The target was L-rhamnose mutarotase, a bacterial protein, with this sequence: MKCYGLTLCLRDDPDAIAAYIQYHQAVWPQVCARIREVGIHTMRIFLRGRRLFMYIETDDAFDLARDFSRVNEDPVSAEWNRLMATLQERAPEANPDEWWAPMELVFDLDWPQHRHGLAQEREPRS

The starting binder was a nanobody, numbered sequentially along its chain: QVKLEESGGGLVQAGGSLRLSCAASERLTDDDYPAWFRQAPGAEREFVAVIVLRLDSTYYADSVKGRFTISRDNAKVTVYLQMNNLKREDTAVYFCAVNRIIGRGGDERLKVYWGQGTQVTVSS

A model of the two together, with the target as the first chain:
């Protein structure tokens, strides 16, 4: 199981922010199905002000650079993301070729070096 | 500027049907997402159904799937909501909306046009 964090902004427009939240109350079923097809098991998107944070959990074989863009090979998902793009803008930190910008994992409580005073490490992952 | 006028609301008994209409002041295009929303007393406005005109496809909230059908006329000036097997929880003001993408070249924006709403009341 892998995880990733990605960031993006909403346009600085209260109507765009409200629309984004409203559309995500009922994401089109084919979009959800496509997200699972490309190997994403969990997706949570958080909003503060106009900043978005997406947390995903994926298959071990999933590669963000290779597989995340494959969502748009589905025409319904491409249309959904075209609509979402009207509400969004790149984060200031994003590279020119990024929309959702990948974030670096800088801390994991379960890293072996953080298990101070705990029992021996768990068995290797399966 | 797109103006929207809803009609077809009213009082209906549970299990009954109604057809809502929404007349647009201009032809809708592939950059438009005609939709219906509803608002029950004391609740926030909620999504009901949408047409993705570019794909000629429709999507629904789970609470209405299989009972409601969104459609449009061939001229793309009228949007409909056929509501079947109505339940008391379907009682709300129903709003027609058109979400329109404007602009080009990666600077597209969404503009939303709203109708005034039409009351649907479902009695036992």
């Amino acid at each position: 199981m892998k995880c990733y964090g990605l960031t993006l902004c909403l346009r600085d427009d209260p109507d765009a922010i409200a629309a984004y939240i409203q559309y995500h109350q009922a994401v089109w079923p084919q979009v959800c199905a496509r997200i699972r097809e490309v190997g994403i098991h969990t997706m949570r998107i958080f909003l503060r002000g106009r900043r978005l944070f997406m947390y995903i959990e994926t298959d071990d074989a999933f590669d963000l650079a290779r597989d995340f863009s494959r969502v748009n090979e589905d025409p319904v998902s491409a249309e959904w993301n075209r609509l979402m793009a009207t509400l969004q803008e790149r984060a200031p930190e994003a590279n020119p070729d990024e929309w959702w910008a990948p974030m670096e994992l800088v801390f994991d409580l379960d890293w072996p070096q953080h298990r101070h005073g705990l029992a021996q490490e768990r068995e290797p992952r399966s | 500027q797109v103006k929207l006028e809803e009609s077809g609301g009213g009082l209906v008994q549970a299990g009954g049907s109604l057809r809502l209409s929404c007349a647009a002041s201009e032809r809708l295009t592939d950059d438009d997402y005609p939709a219906w929303f509803r608002q029950a007393p004391g609740a926030e406005r909620e999504f009901v159904a949408v047409i993705v005109l570019r794909l000629d496809s429709t999507y629904y909230a789970d609470s209405v799937k299989g009972r409601f059908t969104i459609s449009r006329d061939n001229a793309k000036v009228t949007v409909y909501l056929q509501m079947n097997n109505l339940k008391r929880e379907d009682t709300a003001v129903y709003f027609c909306a058109v979400n329109r993408i404007i602009g080009r070249g990666g600077d597209e924006r969404l503009k939303v046009y709203w109708g005034q709403g039409t009351q649907v009341t479902v009695s036992s």

Every structure and every effect on binding described here came from computational prediction, and none was measured at the bench.

We began with E108G. Introducing it into the binder sharply lowered its predicted affinity for the target. In the parent sequence, E108 in CDR3 had made a backbone hydrogen bond with the target's R11, whereas the mutant could not be placed reliably at all. Glycine removes a negative charge and loosens the backbone, and either change might have unsettled the loop beside that arginine. We kept the parent sequence.

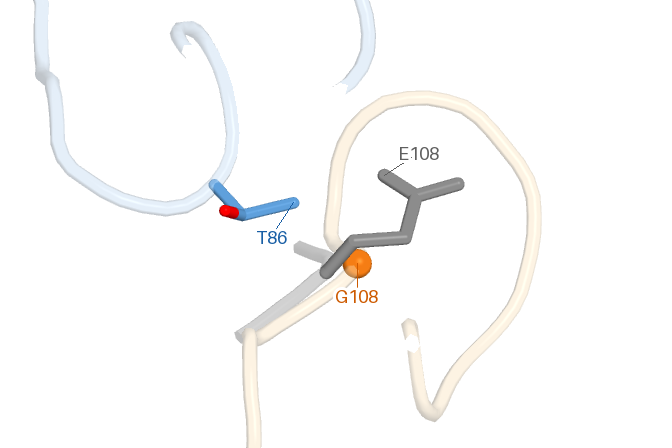
E108G near the target's T86, with the old side chain in gray, the new one in orange and target residues in blue. In every panel, a dashed line is a polar contact in that particular model; some don't hold up in repeat predictions, and the text doesn't count them.

Next came D30S, in CDR1. This mutant's computed affinity stayed about level with that of the parent sequence. Neither aspartate nor serine made a lasting contact with the target, so the charge here seemed to matter little. The substitution was not carried forward.

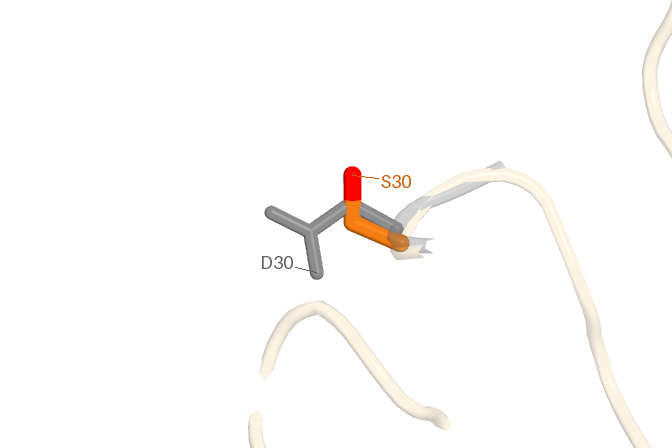
D30S, with no target residue near enough to be drawn.

With Y33K/Y59L/L110I in place, the target was predicted to be engaged far worse than by the parent sequence. Consider what the original residues had been doing. Y33, in CDR1, had hydrogen-bonded to the target's E79 and R82 while lying against E79 and L83. Y59, in CDR2, had rested on the target's W28 and P29, and L110, in CDR3, on its L83 and L87. The mutant had no convincing bound arrangement. Losing the aromatic rings could plausibly have spoiled the fit, but we could not single out one substitution, and all were dropped.

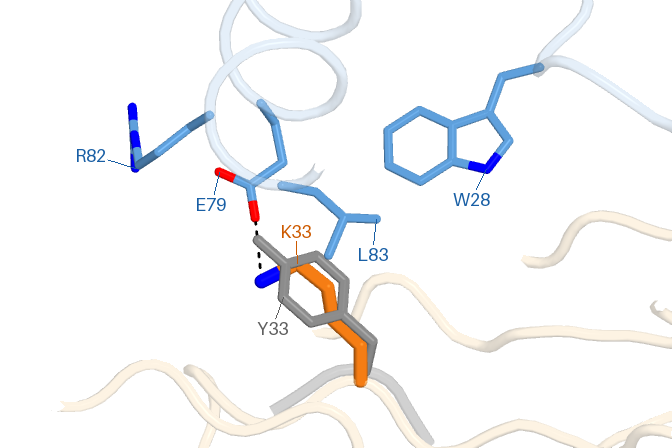
Y33K beside the target's W28, E79, R82 and L83.

The D31N/D107P/L110F mutant was predicted to bind less avidly than the parent sequence. In CDR1, D31 had formed a salt bridge with the target's R82, and the neutral asparagine found no regular partner. In CDR3, D107 had only grazed the target's R11, and proline lost even that. Phenylalanine at 110 lay against the target's T86 instead of L83 and L87. The whole binder shifted, bringing its F37, F47 and V50 onto the target's Y23, but these new contacts apparently did not make up for the losses. The parent sequence stood.

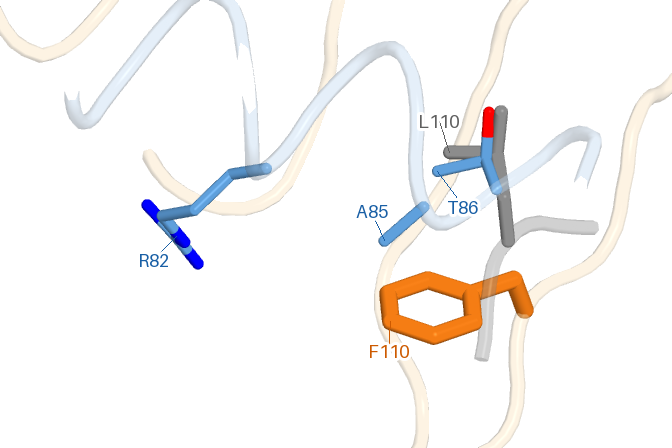
L110F near the target's R82, A85 and T86, with the old binder superimposed on the new pose.

Introducing V52R into CDR2 greatly lowered the predicted affinity. Valine had sat against the target's W28 and E79, and with arginine no dependable complex emerged. You might expect arginine to pair well with that glutamate, but the binder's R54 already did so. The site presumably suited a compact, nonpolar side chain better than a long, charged one, and valine stayed.

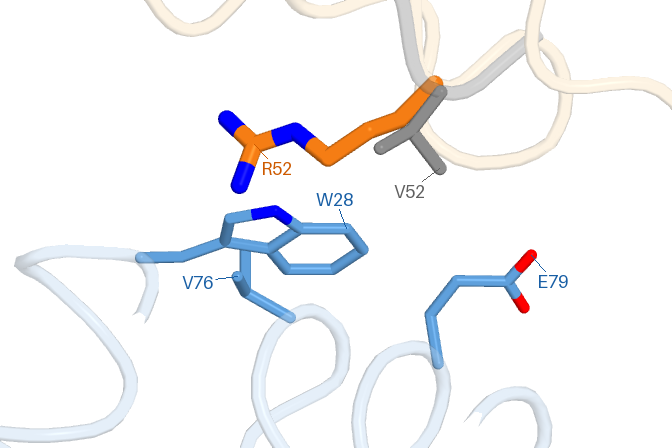
V52R beside the target's W28, V76 and E79.

The modelled affinity of the R104G/D107S/L110V mutant, altered entirely within CDR3, sank below that of the parent sequence. Position 104 had no persistent contact before or after, serine at 107 lost the glancing touch on the target's R11, and valine at 110 left the target's L83 and L87 for T86. Again the binder moved. Its framework residues F37, R45 and F47 reached the target's A19, D15 and Q22, respectively, while F47 left A26 and E108 lost its hydrogen bond to R11. The cost could not be divided among the substitutions, and none was kept.

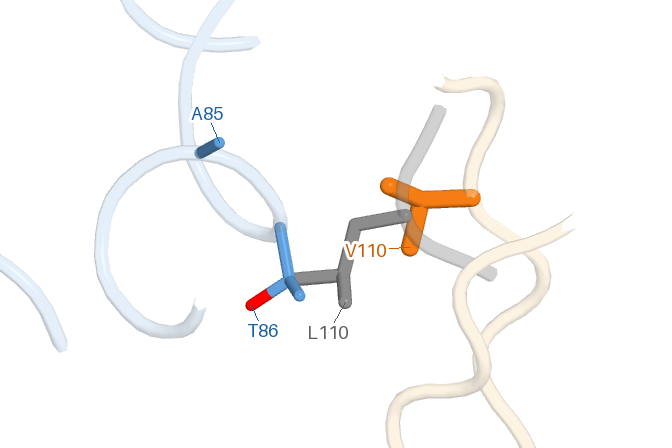
L110V near the target's A85 and T86, with the old binder overlaid on the new pose.

With Y59H in place, the target was predicted to be engaged better than by the parent sequence. Tyrosine had covered the target's W28 and P29; histidine kept W28 and met Q30 and V76 instead of P29. Meanwhile the binder's Y33 and V50 came onto W28, and its L55 reached the target's P75. The smaller ring may have let the binder close more snugly around the tryptophan. This mutant became the parent sequence.

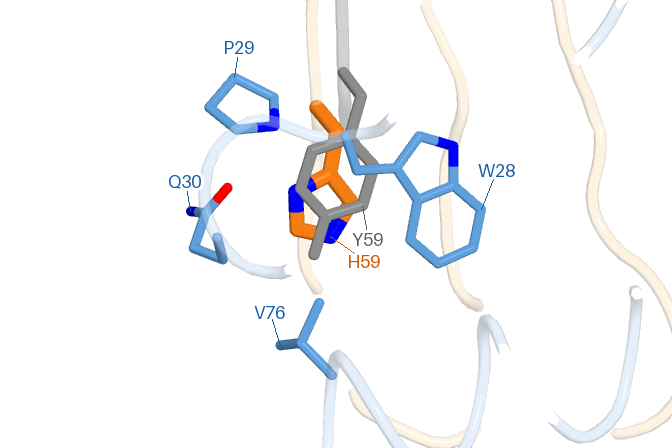
Y59H among the target's W28, P29, Q30 and V76.

The R109Q mutant was expected to bind less avidly than this new parent sequence. R109, in CDR3, had lain against the target's R11 despite their shared positive charge. Glutamine only brushed the target's R11 and T86, and the binder's Y33 lost touch with L83. Arginines can stack against one another, so that packing may have been worth more than relief from repulsion. We retained R109.

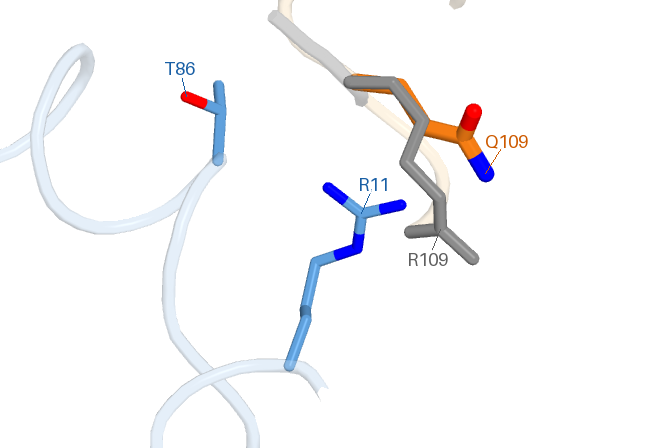
R109Q near the target's R11 and T86.

Introducing I101V into CDR3 lowered the predicted affinity. Isoleucine had fitted against R82, L83 and T86 on a helix of the target. Valine, one carbon shorter, still touched R82 and T86 but no longer reached L83. That lost hydrophobic contact was the likely cost in this background, and the parent sequence was unchanged.

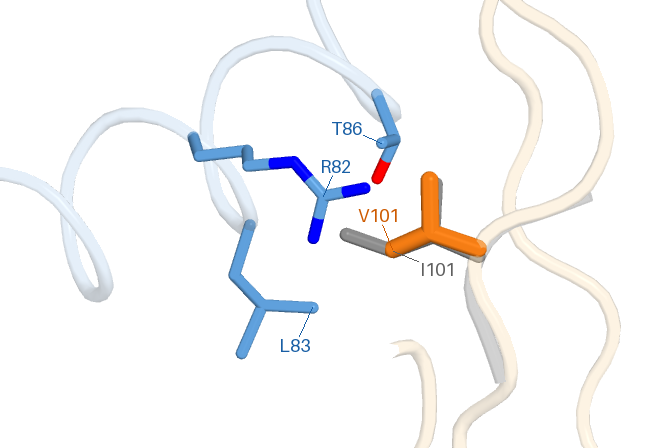
I101V against the target's R82, L83 and T86.

The I101M mutant's computed affinity fell far below that of the parent sequence. Where isoleucine had met the target's R82, L83 and T86, methionine gave no trustworthy placement of the binder. It is hydrophobic too, but longer, unbranched and more flexible, which suggested that this site favored a compact, branched shape. Isoleucine remained.

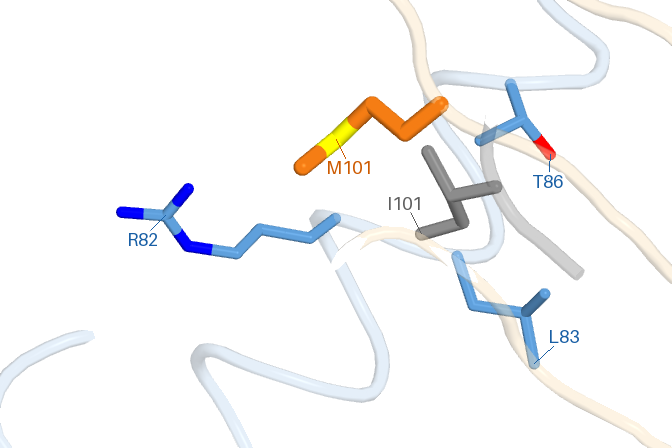
I101M beside the target's R82, L83 and T86.

With V52P in place, the target was expected to be engaged much worse than by the parent sequence. Valine's contacts with the target's W28 and E79 gave way to an uncertain complex. Proline is compact, but it constrains the backbone and lacks an amide hydrogen, so it may have distorted CDR2. Taken with V52R, this suggested that both side-chain fit and backbone shape mattered here. We kept valine.

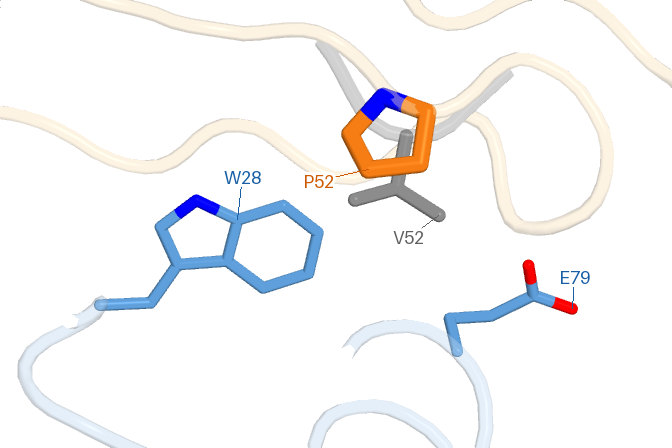
V52P next to the target's W28 and E79.

The Y33F/H59Y/I101V mutant was predicted to bind more avidly than the parent sequence. Without a hydroxyl, F33 gave up the hydrogen bond to the target's E79, left W28, and lay across E79, R82 and L83. The restored Y59 touched only the target's W28, while V101 kept R82 and T86 but lost L83.

The binder also repositioned itself. Its F37 met the target's A19 and Y23, and its R45 formed a salt bridge with D15, while E108 lost a salt bridge to R82 and L110 left L83 and L87. Notice that I101V alone had been unfavorable, and that H59Y undid an earlier gain. Their effects seemed to depend on the neighboring residues and the pose, although Y33F was never tried alone. All three substitutions went into the new parent sequence.

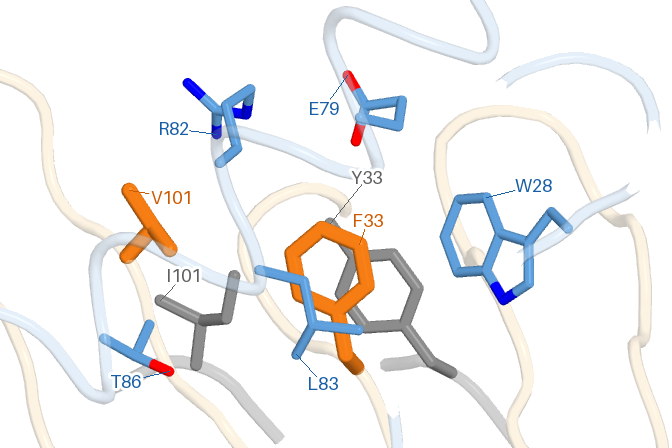
Y33F and I101V with the target's W28, E79, R82, L83 and T86.

Introducing F33Y/V101I/L110V steeply lowered the predicted affinity. F33 had lain on the target's E79, R82 and L83, V101 on R82 and T86, and L110 on T86, but the mutant yielded no credible complex. It amounted to the starting sequence with only L110V added. Since the starting sequence had a defined pose, valine at 110 appeared poorly tolerated alongside Y33 and I101. The parent sequence stayed as it was.

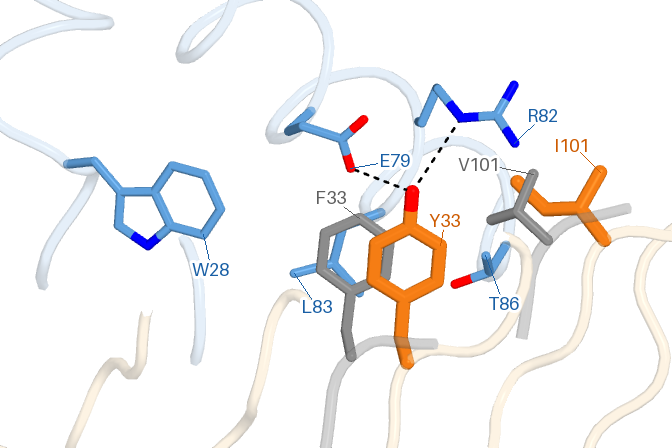
F33Y and V101I with the target's W28, E79, R82, L83 and T86.

The D107S mutant's modelled affinity dropped far below that of the parent sequence. D107, once marginal, had by now formed a salt bridge with the target's R11, and serine made no sustained contact. Farther away, the binder's F33 came off the target's E79, and its F47 lost a backbone hydrogen bond to Q22. The negative charge seemed to have become an anchor for the shifted pose, and we kept it.

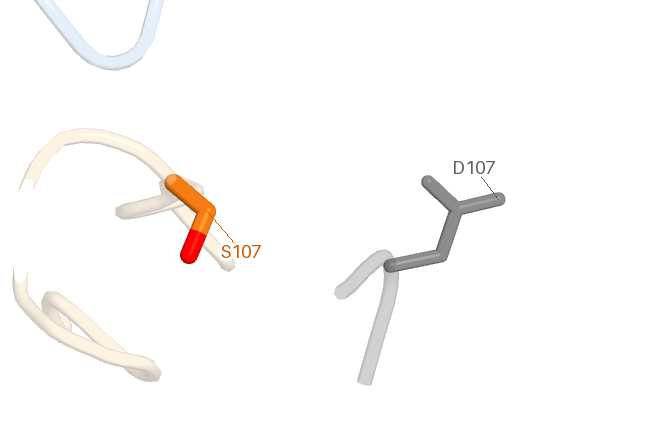
D107S, with the old binder superimposed on the new pose and no target residue close enough to be drawn.

With L110G in place, the target was predicted to be engaged far better than by the parent sequence. Leucine had been resting only on the target's T86, and glycine traded that for a backbone hydrogen bond to R11. The binder's R45 gained a hydrogen bond and packing with the target's Q22, and its Y59 regained P29, although F37 left A19 and F47 lost its backbone bond to Q22. With leucine already away from L83 and L87, removing the side chain may have cost little and freed CDR3 to approach R11. This substitution was carried forward.

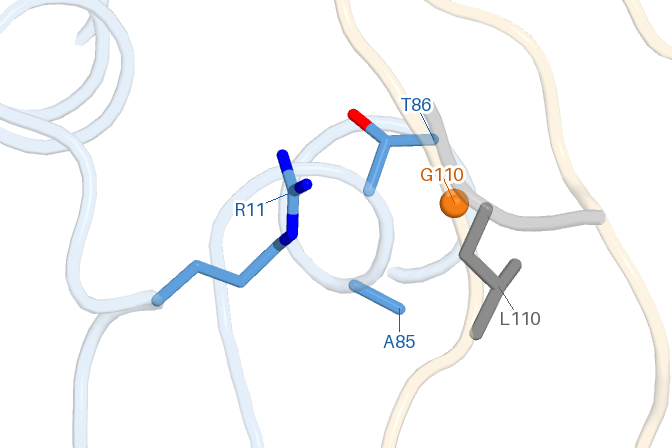
L110G near the target's R11, A85 and T86.

That gave the best design overall, which differed from the start by Y33F/I101V/L110G. It had a confidently modelled interface and was predicted to bind far better than the starting nanobody: QVKLEESGGGLVQAGGSLRLSCAASERLTDDDFPAWFRQAPGAEREFVAVIVLRLDSTYYADSVKGRFTISRDNAKVTVYLQMNNLKREDTAVYFCAVNRVIGRGGDERGKVYWGQGTQVTVSS

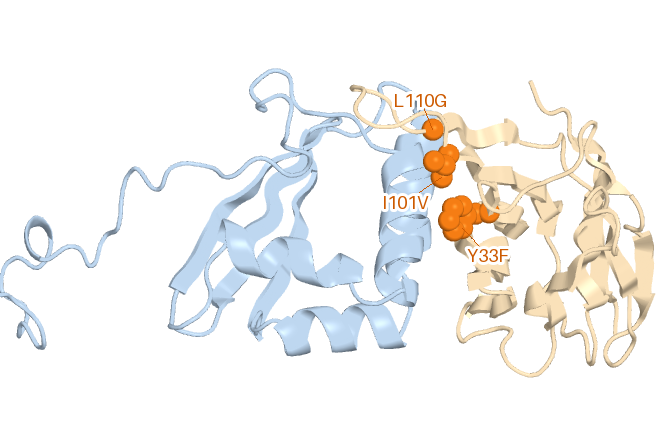
The final complex, with the target in pale blue, the binder in pale orange and side chains that differ from the start as orange spheres.

So what did this target want from a binder? The predictions favored nonpolar cover for its helical surface and for W28. On the binder, that meant phenylalanine at 33 against the target's E79, R82 and L83, paired with a small, branched valine at 101 against R82 and T86. Around the target's W28, it meant valine at 52 and an aromatic ring at 59, where histidine had helped in the earlier pose and tyrosine served in the final one. The framework's F37 and F47 covered the target's Q22 and Y23.

Charged and polar partners surrounded this patch, though several were never tested individually. The binder's D31 paired with the target's R82, R54 with E79, and R45 with D15 and Q22, while N99 hydrogen-bonded to Y23 and T86. In CDR3, the predictions favored acidic residues at 107 and 108, which ended up paired with the target's R90 and R11, respectively. They also favored arginine at 109, finally lying on the target's A85 and W99, and, in the shifted pose, glycine at 110.

They argued against arginine or proline at 52, methionine at 101, glutamine at 109 and removing the charge at 107 or 108. Isoleucine, valine and phenylalanine at 110 appeared only in mutants predicted to bind worse, always alongside other substitutions. Above all, the predictions favored judging each side chain in its current pose, because the same residue could be marginal in one arrangement and central in another.